Mutating an antibody Fv against a plasmid stabilization protein

The target is a plasmid stabilization system protein from Aquificae: MYKLLISEVAEKDLEKFSVDERIFIAEKLKYLAENFEVLKRTKKVKKLQGYDNYYRFIISRKIRAIFETEDNKLIILILRVGKRKDIYKDLDL

The starting antibody Fv is: VH: EVQLVQSGAEVKKPGESLKISCKGSGYDLTKYDIAWVRQMPGKGLEWMGMIPMIFGVPRYSPSFQGQVTISADKSITTAYLQWSSLKASDTAMYYCARGSLKRSDGLQYWGQGTLVTVSS VL: DIVMTQTPLSSPVTLGQPASISCRSSQSLLNSKGDNLLSWLQQRPGQPPRLLIYKASNRFSGVPDRFSGSGAGTDFTLKISRVEAEDVGVYYCMQGLQLPYTFGGGTKVEIK

Antibody residues carry the prefix H: for the heavy chain or L: for the light chain, and target residues have no prefix. Numbering runs sequentially along each chain. All structures and outcomes here are computed predictions, so real binding may differ.

The site includes a largely hydrophobic patch around Y54, I66, L79 and L91, a loop from L48 to N53, and the acidic strand residues E68 and E70. At the start, H:F55 in CDR-H2 rests on the patch, CDR-H3 lies along the loop, and H:R59 and H:R103 meet the acids. Each step mutates the current lead, the best design so far, and is compared with it.

Step 1 makes H:L101R in CDR-H3, and the design ranks far higher. The leucine lies against Y51 and Y54, with a backbone hydrogen bond to D52. Arginine instead runs along G50 and Y51 and hydrogen bonds to the Q49 backbone. Nearby, H:K31 gains a backbone hydrogen bond with Y51, H:D33 bonds to Y54, and H:R103 meets N53. A long, positive side chain seems to suit this polar loop better than leucine. This becomes the current lead.

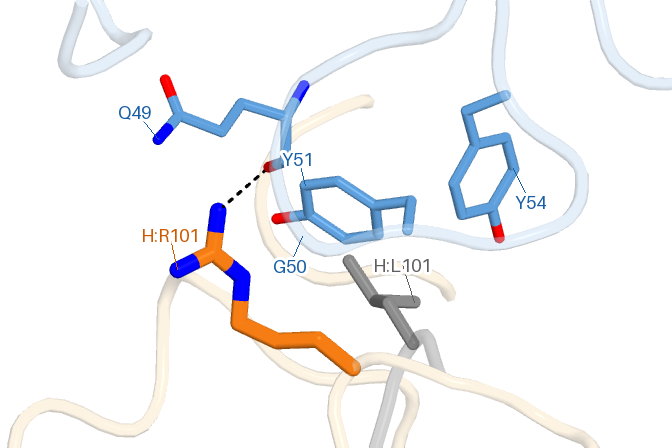
H:L101R beside Q49, G50, Y51 and Y54, with the old side chain in gray, the new one in orange and target residues in blue. The close-ups each come from a single predicted structure, whose polar contacts are dashed; some don't hold up in repeat predictions, and the text doesn't count them.

Step 2 combines H:V57Y in CDR-H2 with L:L97F and L:L99E in CDR-L3, and ranks far lower. In the lead, H:V57 sits against V9 and L79, L:L97 touches N72, and L:L99 has a backbone hydrogen bond with K73. The variant cannot be placed reliably on the target. Larger rings or the added charge could be responsible, and all three mutations are dropped.

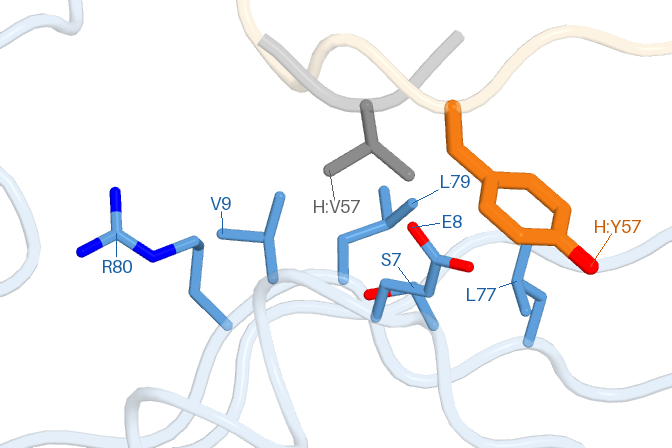
H:V57Y near S7, V9, L77 and L79.

Step 3 brings H:I34V, H:P52N and H:S100G, one in each heavy-chain CDR, and the result ranks higher. Neither H:34 nor H:100 keeps in contact with the target before or after, and asparagine at H:52 lies against Y54 as proline does. H:R101 gains a hydrogen bond to Y51. Losing a proline and adding a glycine may let the loops settle differently, though this step cannot apportion the credit. All three mutations join the current lead.

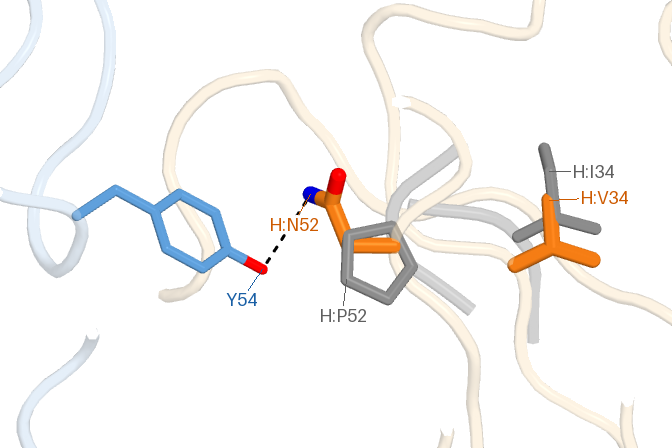
H:P52N and H:I34V, shown with Y54.

With H:I54V in CDR-H2 and H:K102N and H:Q108F in CDR-H3, step 4 ranks far lower and is set aside. The shorter valine keeps L91 but no longer reaches Y51. H:N102 adds a hydrogen bond to the D52 backbone, while H:108 stays off the interface. H:R101 leaves Y51 for a salt bridge with D92, H:R103 loses its backbone bond with D52, and H:D105 comes close to that same acid. A disturbed hold on the target loop is a plausible cause.

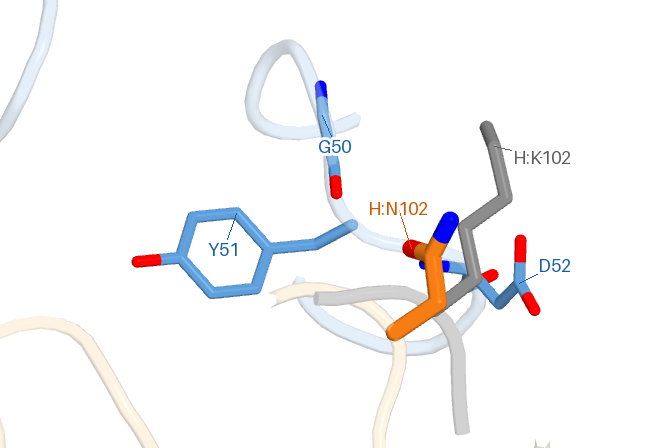
H:K102N beside G50, Y51 and D52.

Step 5 tries H:N52I and H:G56Y in CDR-H2 with H:R103T in CDR-H3. It ranks far lower, leaving the lead unchanged. Beforehand, H:N52 touches Y54 and H:G56 grazes V9, while H:R103 has a backbone bond with D52, contact with N53, a hydrogen bond to Y54 and a salt bridge with E68. No dependable pose emerges afterward. Short, neutral threonine is unlikely to do the arginine's work, but the other mutations may also contribute.

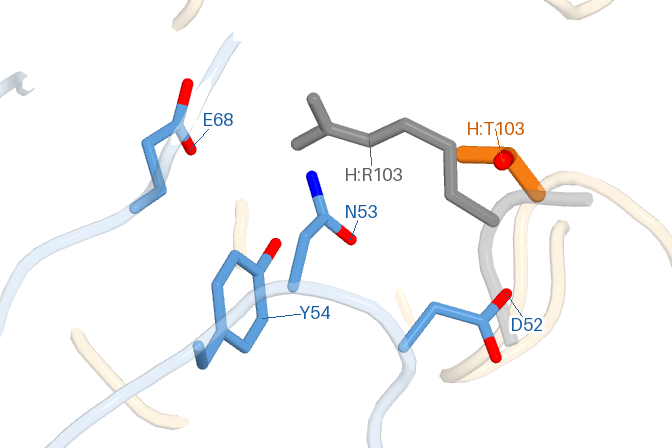
H:R103T among D52, N53, Y54 and E68.

Step 6 makes H:R103N alone, which ranks far lower. Asparagine retains the backbone bond with D52 but gives up N53, Y54 and the E68 salt bridge. H:N52 also loses Y54, and H:R101 loses its hydrogen bond to Y51. This single mutation shows that the arginine matters to the prediction, probably because its reach and charge link the target loop to the acidic strand. H:R103 stays.

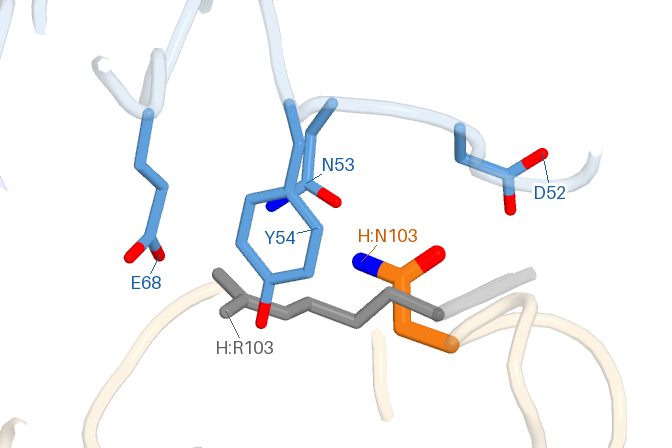
H:R103N with D52, N53, Y54 and E68.

In step 7, H:F55I in CDR-H2 ranks about level with the lead. Phenylalanine spreads across Y54, I66, L79, R80 and L91. Isoleucine covers only Y54 and L79 but adds a backbone hydrogen bond with R80. The H:V57 contact with S7 and the H:R101 bond to Y51 also disappear. The patch apparently accepts a smaller hydrophobic group, but with nothing gained, the lead keeps phenylalanine.

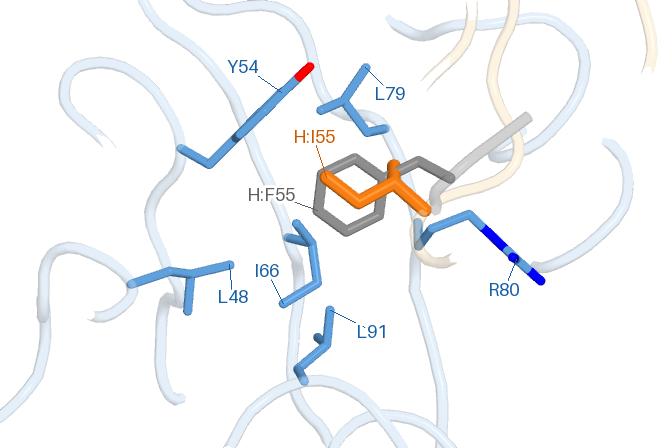
H:F55I facing Y54, I66, L79, R80 and L91.

Step 8 joins H:F55E and H:R103K to L:P100L in CDR-L3, and the combination ranks far lower. Its placement is too uncertain for new contacts to be read. Glutamate puts a charge where phenylalanine meets the hydrophobic patch, and lysine lacks the broad hydrogen-bonding head that H:R103 presents to Y54 and E68. L:P100 has no lasting target contact but may shape its loop. Any of these changes could hurt, and none is kept.

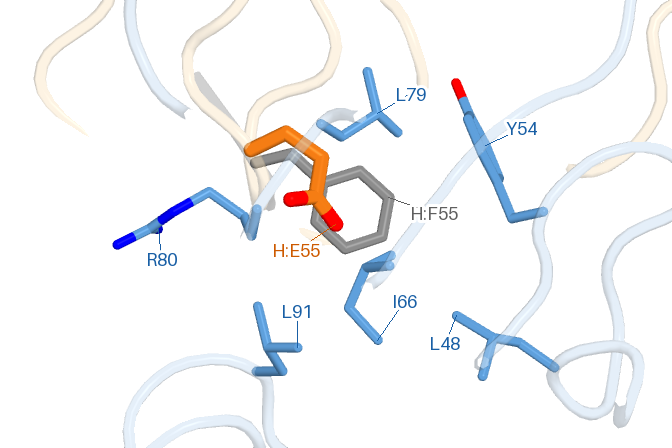
H:F55E overlaid on the lead's pose, near Y54, I66, L79 and L91.

Step 9 makes H:V34I in CDR-H1, H:I54P in CDR-H2 and L:G96L in CDR-L3, with essentially no change in rank. H:34 and L:96 do not engage the target in either form. Proline only brushes Y51 and L91, where isoleucine makes fuller contact. Unless the mutations offset one another, close packing at H:54 seems dispensable. The lead stands.

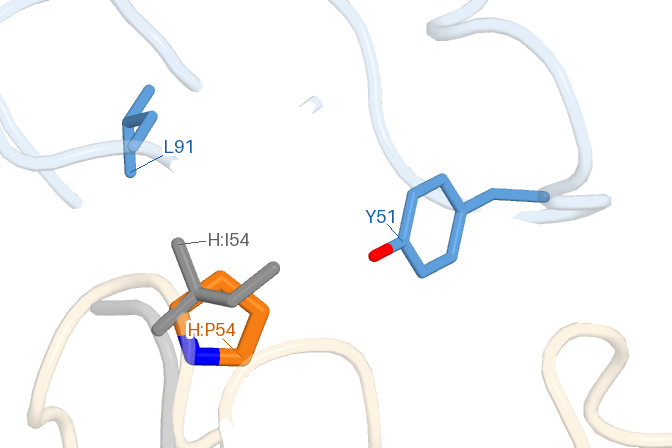
H:I54P next to Y51 and L91.

Step 10 introduces H:V57W and H:R59H in CDR-H2 with L:Q98Y in CDR-L3, and ranks far lower. Tryptophan keeps S7 but trades V9 and L79 for L77. Histidine replaces the arginine's salt bridges to E68 and E70 with hydrogen bonds and loses L77. L:Y98 merely touches N72, whereas glutamine bonds to it and contacts K73, and L:L99 loses its backbone bond with K73. New contacts with D92 and Y51 do not compensate. Weaker charge pairing is one likely cost, and the set is discarded.

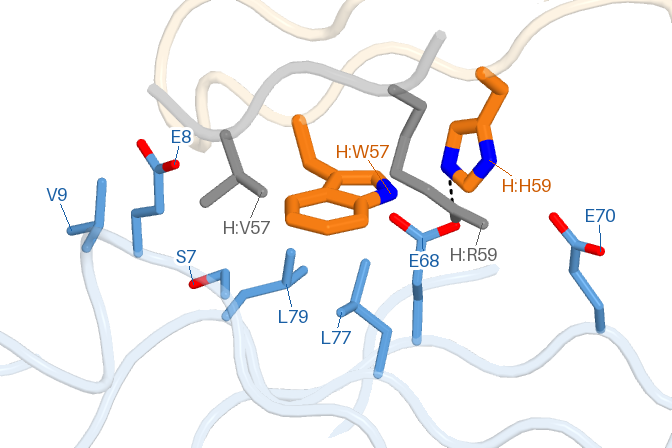
H:V57W and H:R59H with S7, V9, E68, E70, L77 and L79.

In step 11, H:D28Y and H:K31W in CDR-H1 accompany H:R103Y, and the design ranks far lower. In the lead, H:D28 sits near the like-charged D92, while H:K31 forms a salt bridge with it. The variant yields no trustworthy pose. Any relief from removing the aspartate may be outweighed by losing positive partners for both D92 and E68. These mutations are not carried forward.

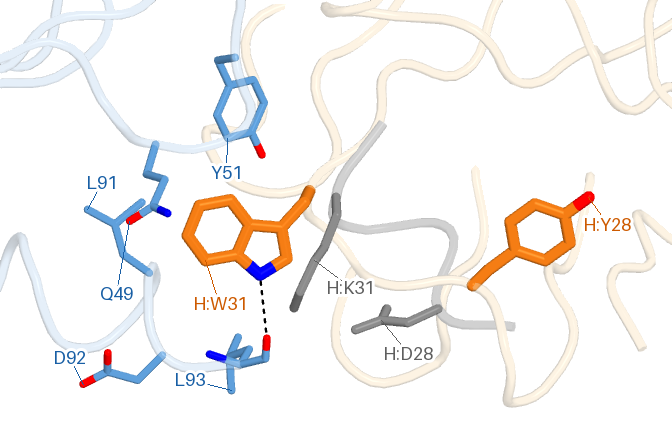
H:K31W and H:D28Y near Q49, Y51, L91 and D92.

Step 12 tests H:D28G, H:R101H and L:L99D, which together rank far lower and are dropped. Glycine removes the like-charge pairing with D92, but L:D99 creates another with E70, despite backbone bonds with E70 and K73. H:R59 loses its E70 salt bridge and its contact with L77. Histidine holds Y51 but not the Q49 backbone, and H:R103 loses its bond with D52. Adding an acid while removing an arginine probably suits this acidic surface poorly.

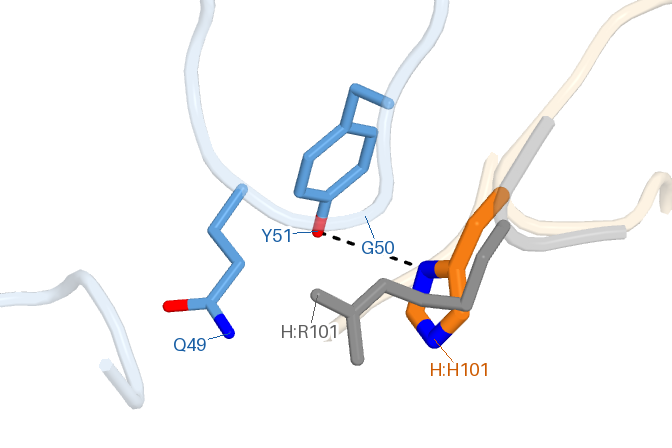
H:R101H beside Q49, G50 and Y51.

The single mutation H:R101K in step 13 leaves the rank about where it is. Lysine still lies against Y51, without the arginine's hydrogen bonds to Y51 and the Q49 backbone. Those bonds therefore look less important than the length and positive charge that both residues share and the original leucine lacks. Arginine remains in the lead.

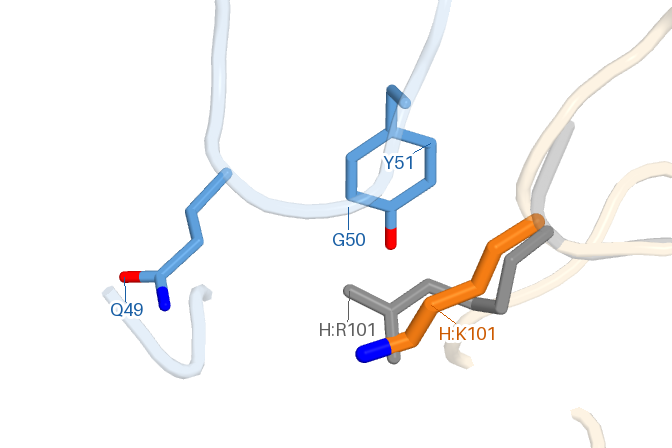
H:R101K with Q49, G50 and Y51.

Step 14, H:I54K, ranks roughly even with the current lead. Nonpolar contact with Y51 and L91 gives way to a hydrogen bond to the L91 backbone, and H:R101 loses its bond to Y51. Together with the proline variant, this suggests a tolerant position, and makes valine a less likely culprit in step 4. Isoleucine is retained.

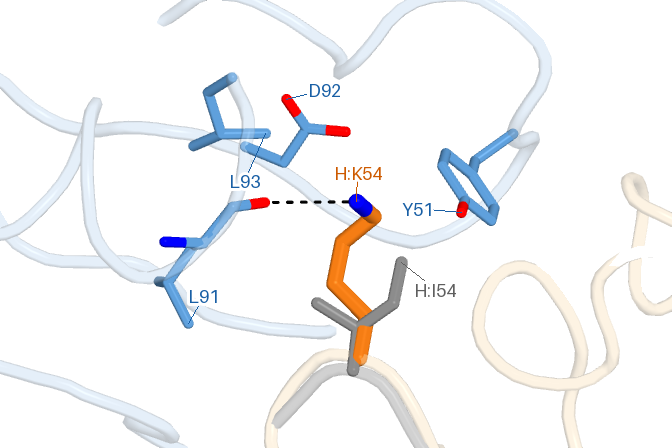
H:I54K near Y51, L91, D92 and L93.

Step 15 makes H:F55Y, and the variant ranks lower. The ring still meets Y54, I66, L79 and R80, but both it and H:I54 lose L91, while H:K102 picks up Y51. Since isoleucine at H:55 also loses L91 without penalty, the likelier cost is placing a polar hydroxyl in hydrophobic surroundings. The lead keeps H:F55.

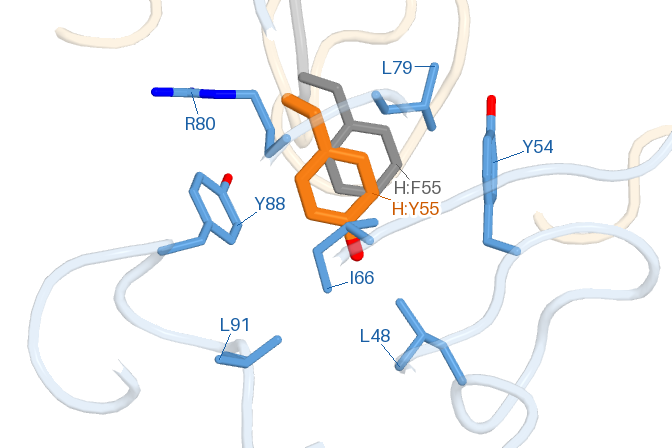
H:F55Y among Y54, I66, L79, R80, Y88 and L91.

Step 16 restores the starting residue with H:N52P and ranks lower. Both residues lie against Y54, and the variant even gains H:I54 contact with D90 and an H:R101 salt bridge with D92, so the contacts do not explain the drop. The reversal does support a role for asparagine in the gain at step 3, perhaps through greater backbone freedom, and H:N52 stays.

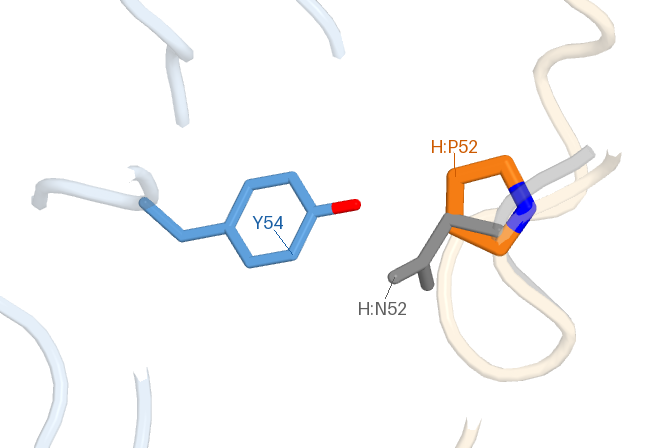
H:N52P beside Y54.

The best design overall is the lead from step 3, carrying H:I34V, H:P52N, H:S100G and H:L101R. It ranks far higher than the start, and its interface is predicted with moderate confidence.

Its sequence is: VH: EVQLVQSGAEVKKPGESLKISCKGSGYDLTKYDVAWVRQMPGKGLEWMGMINMIFGVPRYSPSFQGQVTISADKSITTAYLQWSSLKASDTAMYYCARGGRKRSDGLQYWGQGTLVTVSS VL: DIVMTQTPLSSPVTLGQPASISCRSSQSLLNSKGDNLLSWLQQRPGQPPRLLIYKASNRFSGVPDRFSGSGAGTDFTLKISRVEAEDVGVYYCMQGLQLPYTFGGGTKVEIK

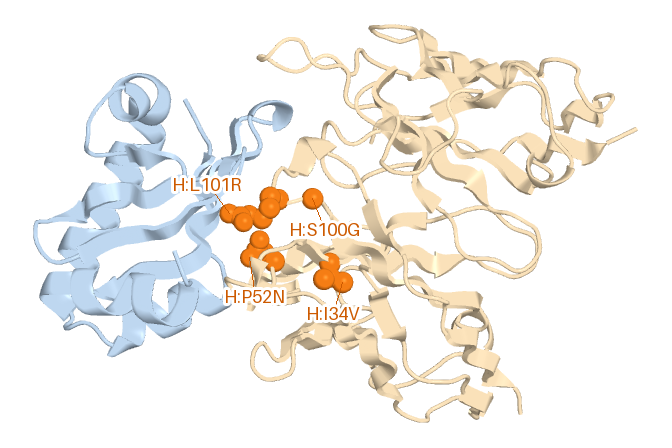
The whole final complex, with the target in pale blue, the antibody in pale orange and side chains that differ from the start as orange spheres.

Against this target, the predictions favor a hydrophobic center flanked by long, positive side chains, mostly from the heavy chain. H:55 needs a nonpolar group for the patch around Y54 and L79, with phenylalanine or isoleucine preferred to tyrosine. H:103 favors arginine to reach Y54 and E68, H:101 favors arginine or lysine along Y51, and H:52 favors asparagine over proline. H:54 allows more variety.

The predictions also support keeping H:R59 opposite E68 and E70, H:K31 opposite D92, and the CDR-L3 contacts with N72 and K73, although that evidence comes from combined mutations. With the same caution, they argue against bulky aromatics at H:57 and acids at L:99. The clearest things to avoid are a polar group at H:55 and the loss of arginine at H:103.